Antibody design against a Bacillaceae HMA domain

A glutamate in a loop gives this site a negative charge right beside a nonpolar patch of proline, valine and isoleucine. The target is an HMA domain-containing protein from Bacillaceae, and the binder is an antibody Fv. All structures and outcomes described here come from computational prediction, not from experiment.

Target sequence: MMKAVLQIEPLGCAGCVKKIEDHLSQLNGVKSVNVFPQLGKVRMVFDQTKVNEERLEKTMSTLGFPVISIRN

Starting design: VH: EVQLQQSGPGLVKPSQTLSLTCAISGDSINTRVAFWNWIRQSPSRGLEWLGRTFVRYAQVNDYAVSVKSRITINPDTSKNQFSLQLNSVTPEDTAVYYCARLSYLVIGGSPYRGTDVWGQGTMVTVSS VL: QAVVTQPASVSGSPGQSITISCTGTSSNVLRSNGVSWYQQHPGKAPKLIIYEDSNRPSGISYRFSGSKSGNTASLTISGLQAEDEANYYCSSYVGGLSFGGGTKVTVL

The two are predicted to dock like this:
């Protein structure tokens, strides 16, 4: 299991948190997703043999939330 | 060295579309984690952010509320450029227009934002 | 509406220090968001001199220093020189890039 924090811009809309949580949680290998909208952080626990950081970043970009950095 | 080079007409008639292009050299529009901005400056309003595009995996655009109904920013990854279109211009759109890169500078593992590269500016006059 | 405010002008004599303030229009704007500062000479594009409150880009003189306390950021120019006569803008990133109205620095 791997932990990562995705940095995005702070979120101002209520539906944005659910949109992020729902789409990331559907990815095979994602164990948990915690969104901190005021900080613009998405904390993740995932199985690195099933999903990687590039896939997580691509998913966020497709949802309209550019990933600024990723920290392990 | 990263440079932003602007092009486009400096005179536009009212009700027409203002179109500018920003060419990027020394950097890539679609592989860097950066926002590509348009900003304008006039004596009455000072520096005014208009909008931006982010082009990594998918295009994500954001526009200032004041111009959102009239603005389009288009990246062109094949030419390493991004453009501004502002529709239905009036004399109040007369300004110097700048393109600028907002990049993320990493210090001690933390990302730090800076609008660190600016184009040379294009004076656009909206007049009959 | 402006997200940050600045004084319209500040002046000082050569060799002195001056400080330009930048205050968020709402009490928490600058607590949560980094502040950048730009120098602009007439006819030139703005130049980044401070980012994220207090950091200087390569090539910027250490005479320029930035700080932030609560909802107010400050730019200090020490050892004031004639070349420092310019307009100075603070900026904050809140749902987009927001600029203050600018401060004209006059070297007396």

Numbering runs sequentially along each chain, not by an antibody scheme. Binder residues are marked VH or VL, and all others belong to the target.

At the start, VH makes the contacts. VH Arg52 forms a salt bridge with that glutamate, Glu9, while VH Phe35, Phe54 and Val60 gather around Pro66. VH Val33 and Tyr104 meet Ile68 on a strand, and VH Arg56, Tyr57 and Ala58 face the helix carrying Glu57. Each variant is built on the best design so far and compared with it.

Variant 1. Changing VH Tyr57 to Phe and VH Tyr104 to Arg gives a poorer predicted binder. The pose differs: VH Phe57, in CDR-H2, keeps the helix contacts and adds Ser61. In CDR-H3, VH Arg104 leaves Ile68 for a salt bridge with Glu57 and a hydrogen bond to the Val67 backbone. These polar contacts may not repay the lost ring packing. The starting design stays.

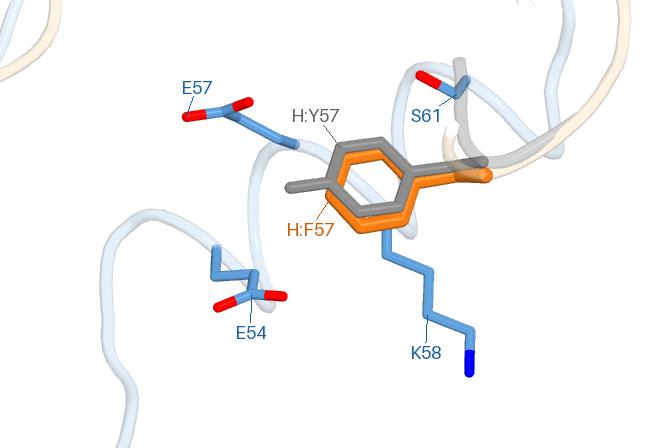
VH Tyr57 to Phe beside Glu54, Glu57, Lys58 and Ser61, with the old side chain gray, the new one orange and target residues blue. Each close-up shows one of several predicted models, with close polar atoms joined by dashes; the discussion ignores those that don't recur across predictions.

Variant 2. With VH Ser110 to Asn and VH Pro111 to Leu, both in CDR-H3, predicted affinity increases. Neither original residue holds a steady contact, nor does VH Asn110, but VH Leu111 lies against Gln7 and Ile68. VH Arg32 gains a salt bridge with Glu57 and replaces VH Val33 against Ile68, while VH Tyr104 reaches Glu9. Leucine plausibly helps by covering exposed strand surface, though the substitutions are not tested separately. Both are carried forward.

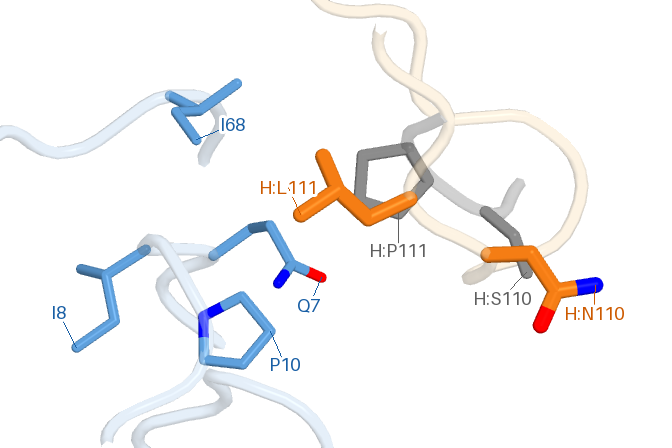
VH Pro111 to Leu and Ser110 to Asn near Gln7, Pro10 and Ile68, with the old binder laid onto the new pose.

Variant 3. VH Tyr104 to Trp, together with VH Gly109 to Phe, ranks lower. VH Trp104 still touches Glu9 and Ile68 but loses tyrosine's hydrogen bond to Glu9. VH Phe109 keeps the backbone hydrogen bond to Lys41 and adds packing against Lys41 and Arg71. Meanwhile, VH Phe35 and Arg113 lose their contacts with Glu9. A looser hold on this glutamate may outweigh the new packing.

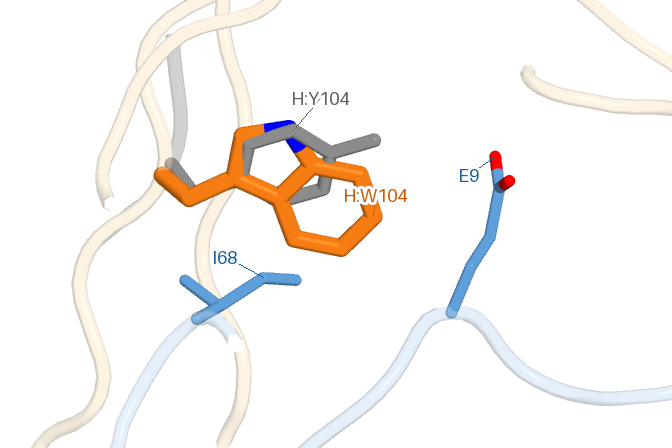
VH Tyr104 to Trp beside Glu9 and Ile68.

Variant 4. The design with VH Phe54 to Tyr and VH Leu102 to Asp is predicted to bind better. The CDR-H2 ring stays on Pro66, and its new hydroxyl can account for an added hydrogen bond to the Val67 backbone. VH Arg32 also gains contact with Val67, and VH Arg56 a backbone hydrogen bond with Ser61. VH position 102 makes no steady contact either way, so any effect there is probably indirect. This becomes the best design so far.

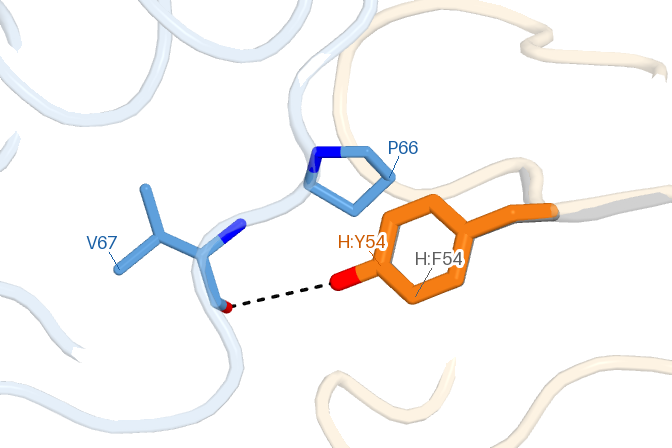
VH Phe54 to Tyr beside Pro66 and Val67.

Variant 5. Here VH Arg52 goes to Tyr and VH Tyr54 to Leu, and predicted affinity decreases sharply. No reliable pose emerges, so only the old contacts can guide us. Tyrosine cannot replace the salt bridge to Glu9, and leucine offers neither a flat ring for Pro66 nor a hydroxyl for Val67. Either loss could be responsible.

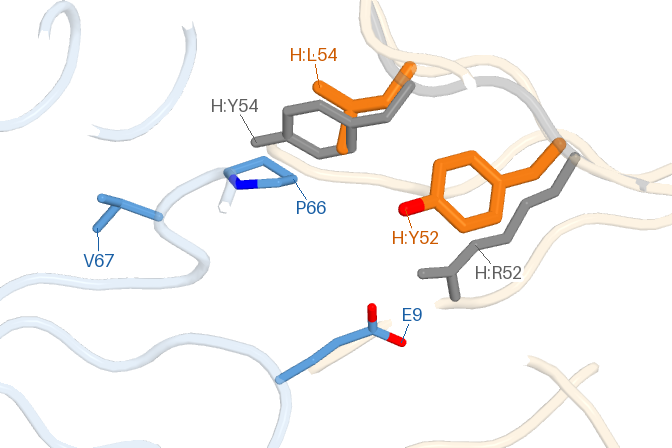
VH Tyr54 to Leu and Arg52 to Tyr, shown with Glu9, Pro66 and Val67.

Variant 6. Substituting VH Val106 to Met and VH Arg113 to His in CDR-H3 yields a poorer predicted binder. Valine grazes Gln7, Ile68 and Ser69, whereas methionine settles on Gln7 alone. Arginine's faint contact with Glu9 disappears with the shorter, mostly neutral histidine. Less positive charge near Glu9 may matter, but such marginal contacts explain little.

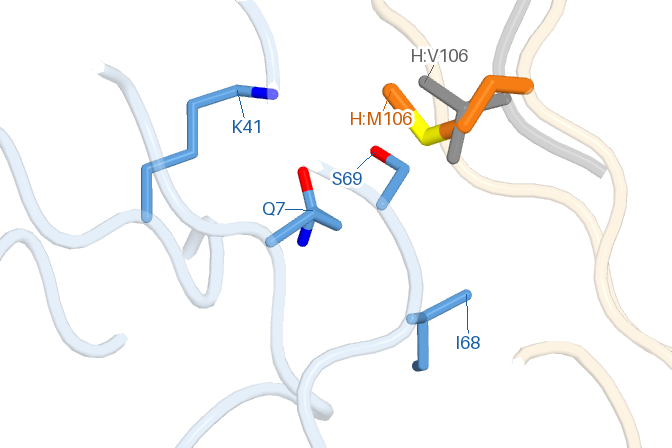
VH Val106 to Met near Gln7, Lys41, Ile68 and Ser69.

Variant 7. When VH Val60 changes to Asp and VH Leu111 to Ile, the design ranks far lower. The model cannot place it with confidence. Aspartate would put a negative charge where valine covers Gly64 and Pro66, with no positive partner there. Isoleucine branches closer to the backbone than leucine and might fit Gln7 and Ile68 less well.

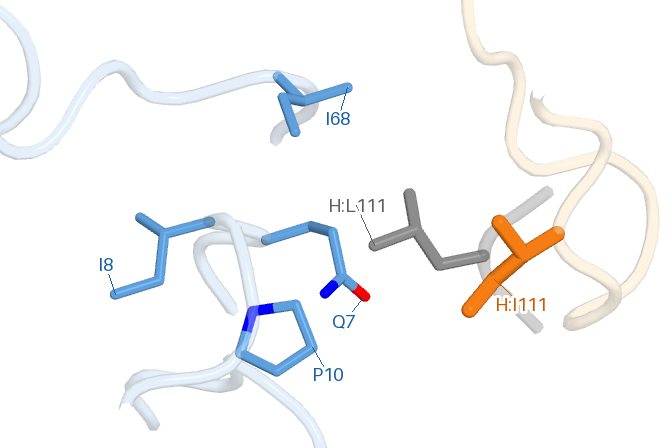
VH Leu111 to Ile near Gln7, Pro10 and Ile68, with the variant laid onto the earlier pose.

Variant 8. VH Val33 to Thr and VH Val60 to Lys make a better predicted binder. In CDR-H1, threonine only brushes Ile68, as valine does. In CDR-H2, lysine preserves the packing on Gly64 and Pro66, presumably through its hydrocarbon stem. The unchanged contacts do not explain the gain, although positive charge may suit a site with several glutamates. Both substitutions join the best design so far.

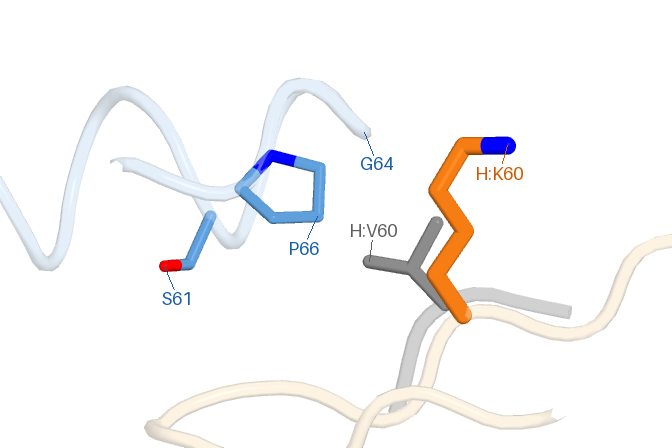
VH Val60 to Lys beside Ser61, Gly64 and Pro66.

Variant 9. With VH Arg32 to Trp and VH Leu111 to Trp, the antibody is predicted to bind much worse. Its pose is uncertain. VH Arg32 does double duty, pairing with Glu57 while lying along Val67 and Ile68, and tryptophan cannot supply the charge. At VH position 111, the large ring may crowd the space beside Gln7.

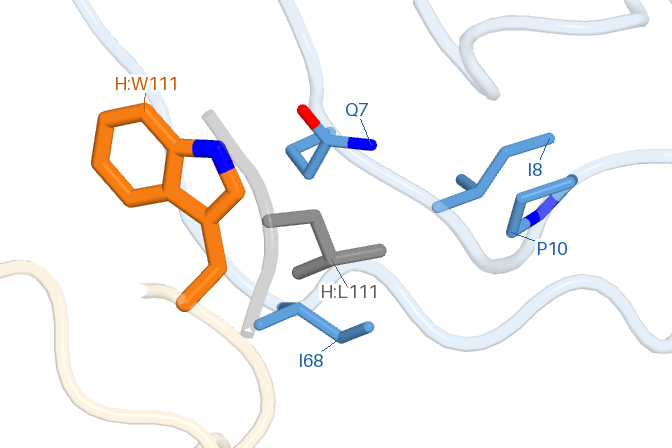
VH Leu111 to Trp near Gln7, Pro10 and Ile68, overlaid on the earlier pose.

Variant 10. Returning VH Lys60 to Val while changing VH Leu111 to Phe decreases predicted affinity. Valine touches the same Gly64 and Pro66. Phenylalanine extends leucine's contact with Gln7 to Pro10 and Ile68, and VH Arg113 gains a salt bridge with Glu9. A broader interface is thus not necessarily better. The result fits a preference for lysine at VH position 60, but the phenylalanine could equally be responsible.

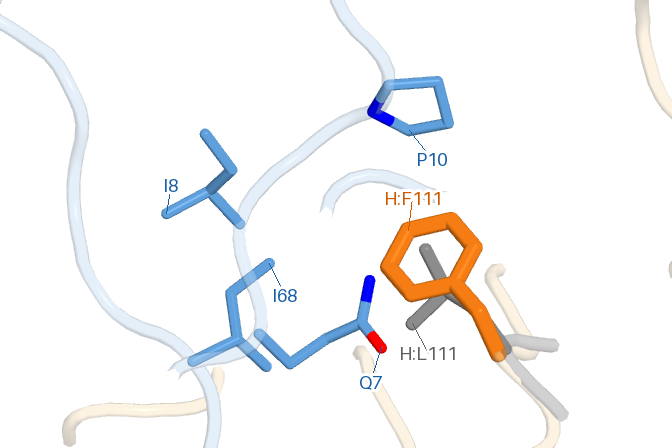
VH Leu111 to Phe beside Gln7, Pro10 and Ile68.

Variant 11. The combination of VH Thr33 to Arg and VH Leu111 to Glu ranks much lower. The pose shifts, with VH Arg33 trading a light touch on Ile68 for contact with Ile70 and a salt bridge to Glu57. VH Glu111 leaves Gln7 and hydrogen-bonds to the Ile70 backbone, but sits near the like-charged Glu53. VH Arg32 loses Val67 and Ile68, and VH Phe35 moves from Glu9 to Ile68. Repulsion and displaced packing probably outweigh the new bonds.

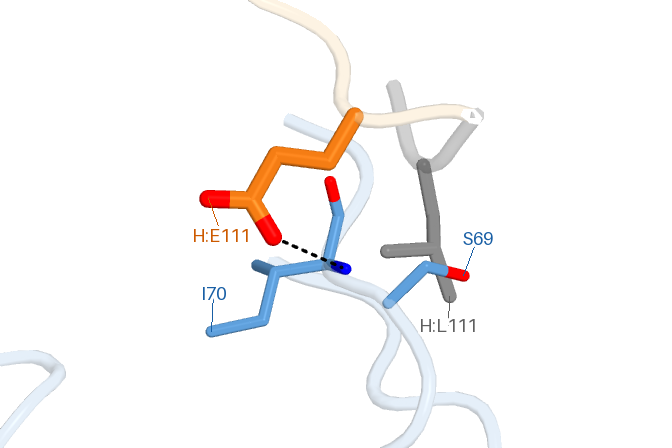
VH Leu111 to Glu beside Ser69 and Ile70, with the old binder laid onto the new pose.

Variant 12. Changing VH Phe35 to Tyr and VH Tyr54 to Ser produces a far poorer predicted binder. No dependable pose is found. Both original rings rest on Pro66, and VH Phe35, in CDR-H1, also touches Glu9. Serine is probably too small to cover the proline, and the added hydroxyl at VH position 35 may be hard to accommodate.

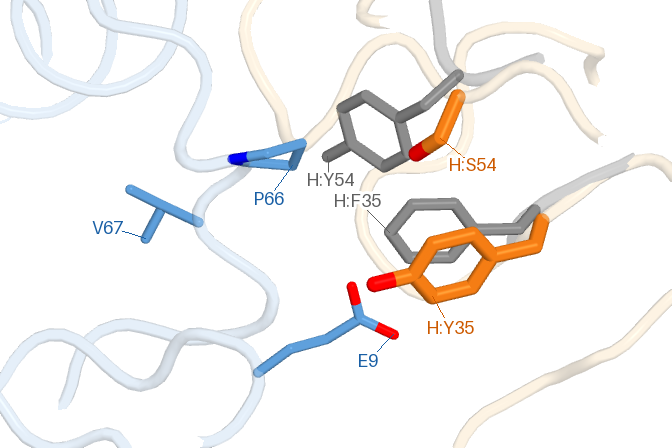
VH Phe35 to Tyr and Tyr54 to Ser near Glu9, Pro66 and Val67, overlaid on the earlier pose.

Variant 13. Predicted affinity decreases steeply with VH Phe35 to Gln and VH Tyr57 to Leu. The model settles on no clear binding mode. Glutamine puts a flexible polar group in place of the ring against Glu9 and Pro66. Leucine offers less surface than tyrosine to the stems of Glu57 and Lys58. Lost aromatic packing is a likely cause, at either position or both.

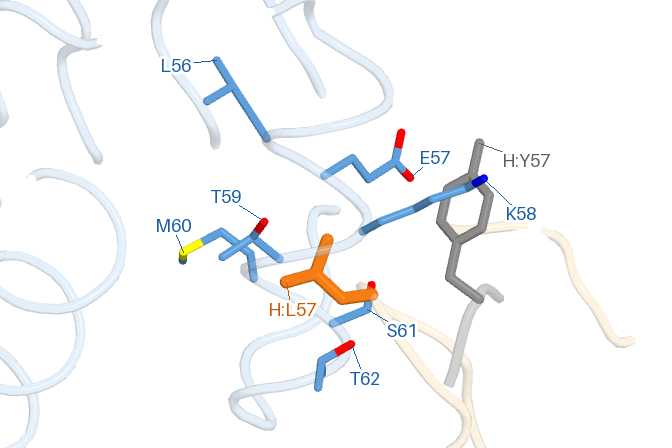
VH Tyr57 to Leu near Glu57, Lys58 and Ser61, overlaid on the earlier pose.

Variant 14. VH Phe35 to Tyr, now paired with VH Tyr54 to Trp, is predicted to bind worse. VH Tyr35 keeps Glu9 but loses Pro66, which may explain the decline. VH Trp54 stays on Pro66 and adds Ser61. This design differs from variant 12 only at VH position 54 and retains a pose, suggesting that a large ring serves there better than serine.

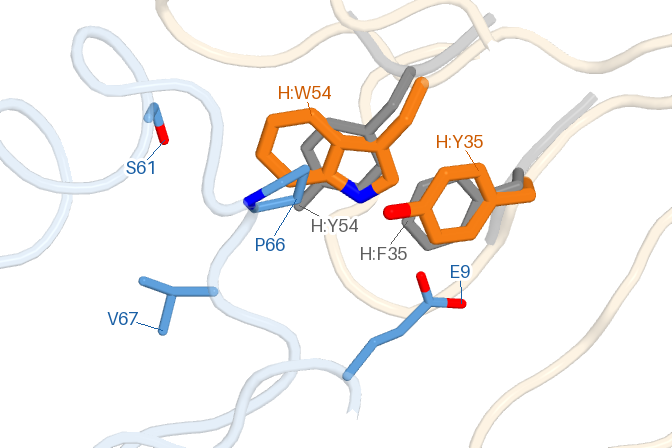
VH Tyr54 to Trp and Phe35 to Tyr beside Glu9, Ser61, Pro66 and Val67.

Variant 15. With VH Tyr104 to Asp and VH Gly109 to Pro, the design ranks far lower. Its placement is unresolved. Aspartate removes the ring that touches Ile68 and sets a negative charge where tyrosine hydrogen-bonds to Glu9. Proline restricts the CDR-H3 backbone and lacks an amide hydrogen, so it could disrupt glycine's backbone bond to Lys41.

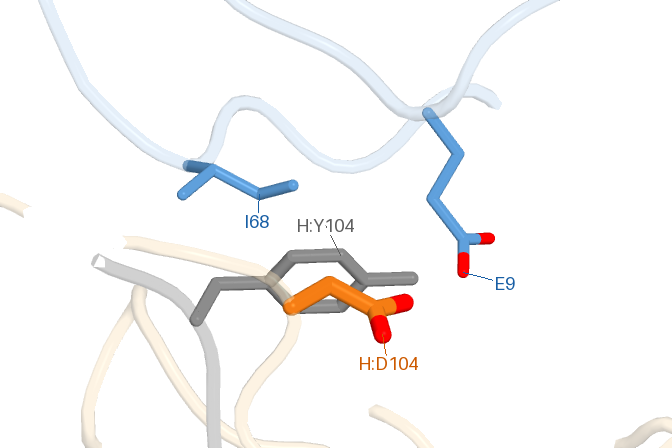
VH Tyr104 to Asp beside Glu9 and Ile68, overlaid on the earlier pose.

Variant 16. Pairing VH Val106 to Ile with VH Gly109 to Pro gives a much poorer predicted binder. Again there is no trustworthy pose. Isoleucine adds just one carbon to the side chain against Gln7. Proline, shared with variant 15, is the stronger suspect, though it is never tested alone. Phenylalanine at this position keeps the Lys41 bond in variant 3, which points to backbone geometry more than size.

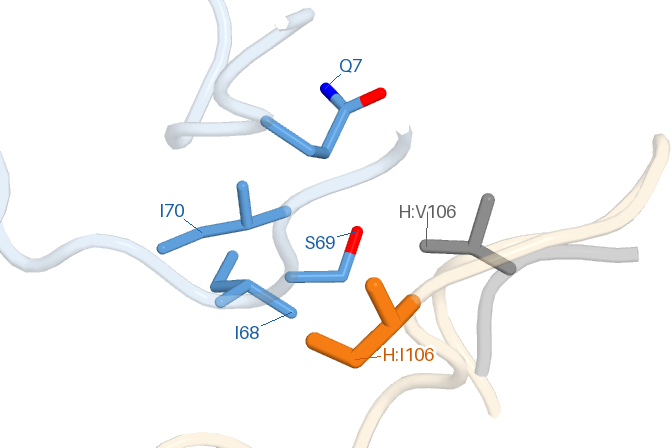
VH Val106 to Ile near Gln7, Ile68, Ser69 and Ile70, overlaid on the earlier pose.

The best design overall is variant 8, which ranks far higher than the start and has a confidently predicted interface. It carries VH Thr33, Tyr54, Lys60, Asp102, Asn110 and Leu111, with VL unchanged. The hydrogen bond from VH Tyr54 to Val67 is not evident in its model, so that bond may be dispensable.

Final design: VH: EVQLQQSGPGLVKPSQTLSLTCAISGDSINTRTAFWNWIRQSPSRGLEWLGRTYVRYAQKNDYAVSVKSRITINPDTSKNQFSLQLNSVTPEDTAVYYCARDSYLVIGGNLYRGTDVWGQGTMVTVSS VL: QAVVTQPASVSGSPGQSITISCTGTSSNVLRSNGVSWYQQHPGKAPKLIIYEDSNRPSGISYRFSGSKSGNTASLTISGLQAEDEANYYCSSYVGGLSFGGGTKVTVL

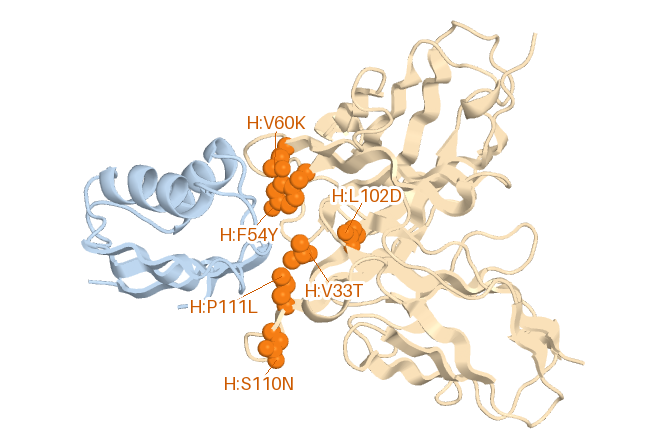
The final complex, with the target pale blue, the binder pale orange and side chains that differ from the start as orange spheres.

What does this target want? The predictions favor positive partners for its glutamates: VH Arg52 for Glu9, and VH Arg32 and Arg56 for Glu57. They favor aromatic rings around the nonpolar patch, with VH Phe35 and Tyr54 on Pro66 and VH Tyr104 spanning Glu9 and Ile68, along with VH Tyr57 against the helix. At the edges, they favor VH Lys60 over Gly64 and Pro66, the medium-sized aliphatic VH Val106 and Leu111 at Gln7, and VH Gly109 for its backbone bond to Lys41.

They disfavor acidic side chains at VH positions 60, 104 and 111, proline at VH 109, loss of the rings on Pro66, and extra bulk in CDR-H3. Because the substitutions come in pairs, each preference for a single position remains an inference.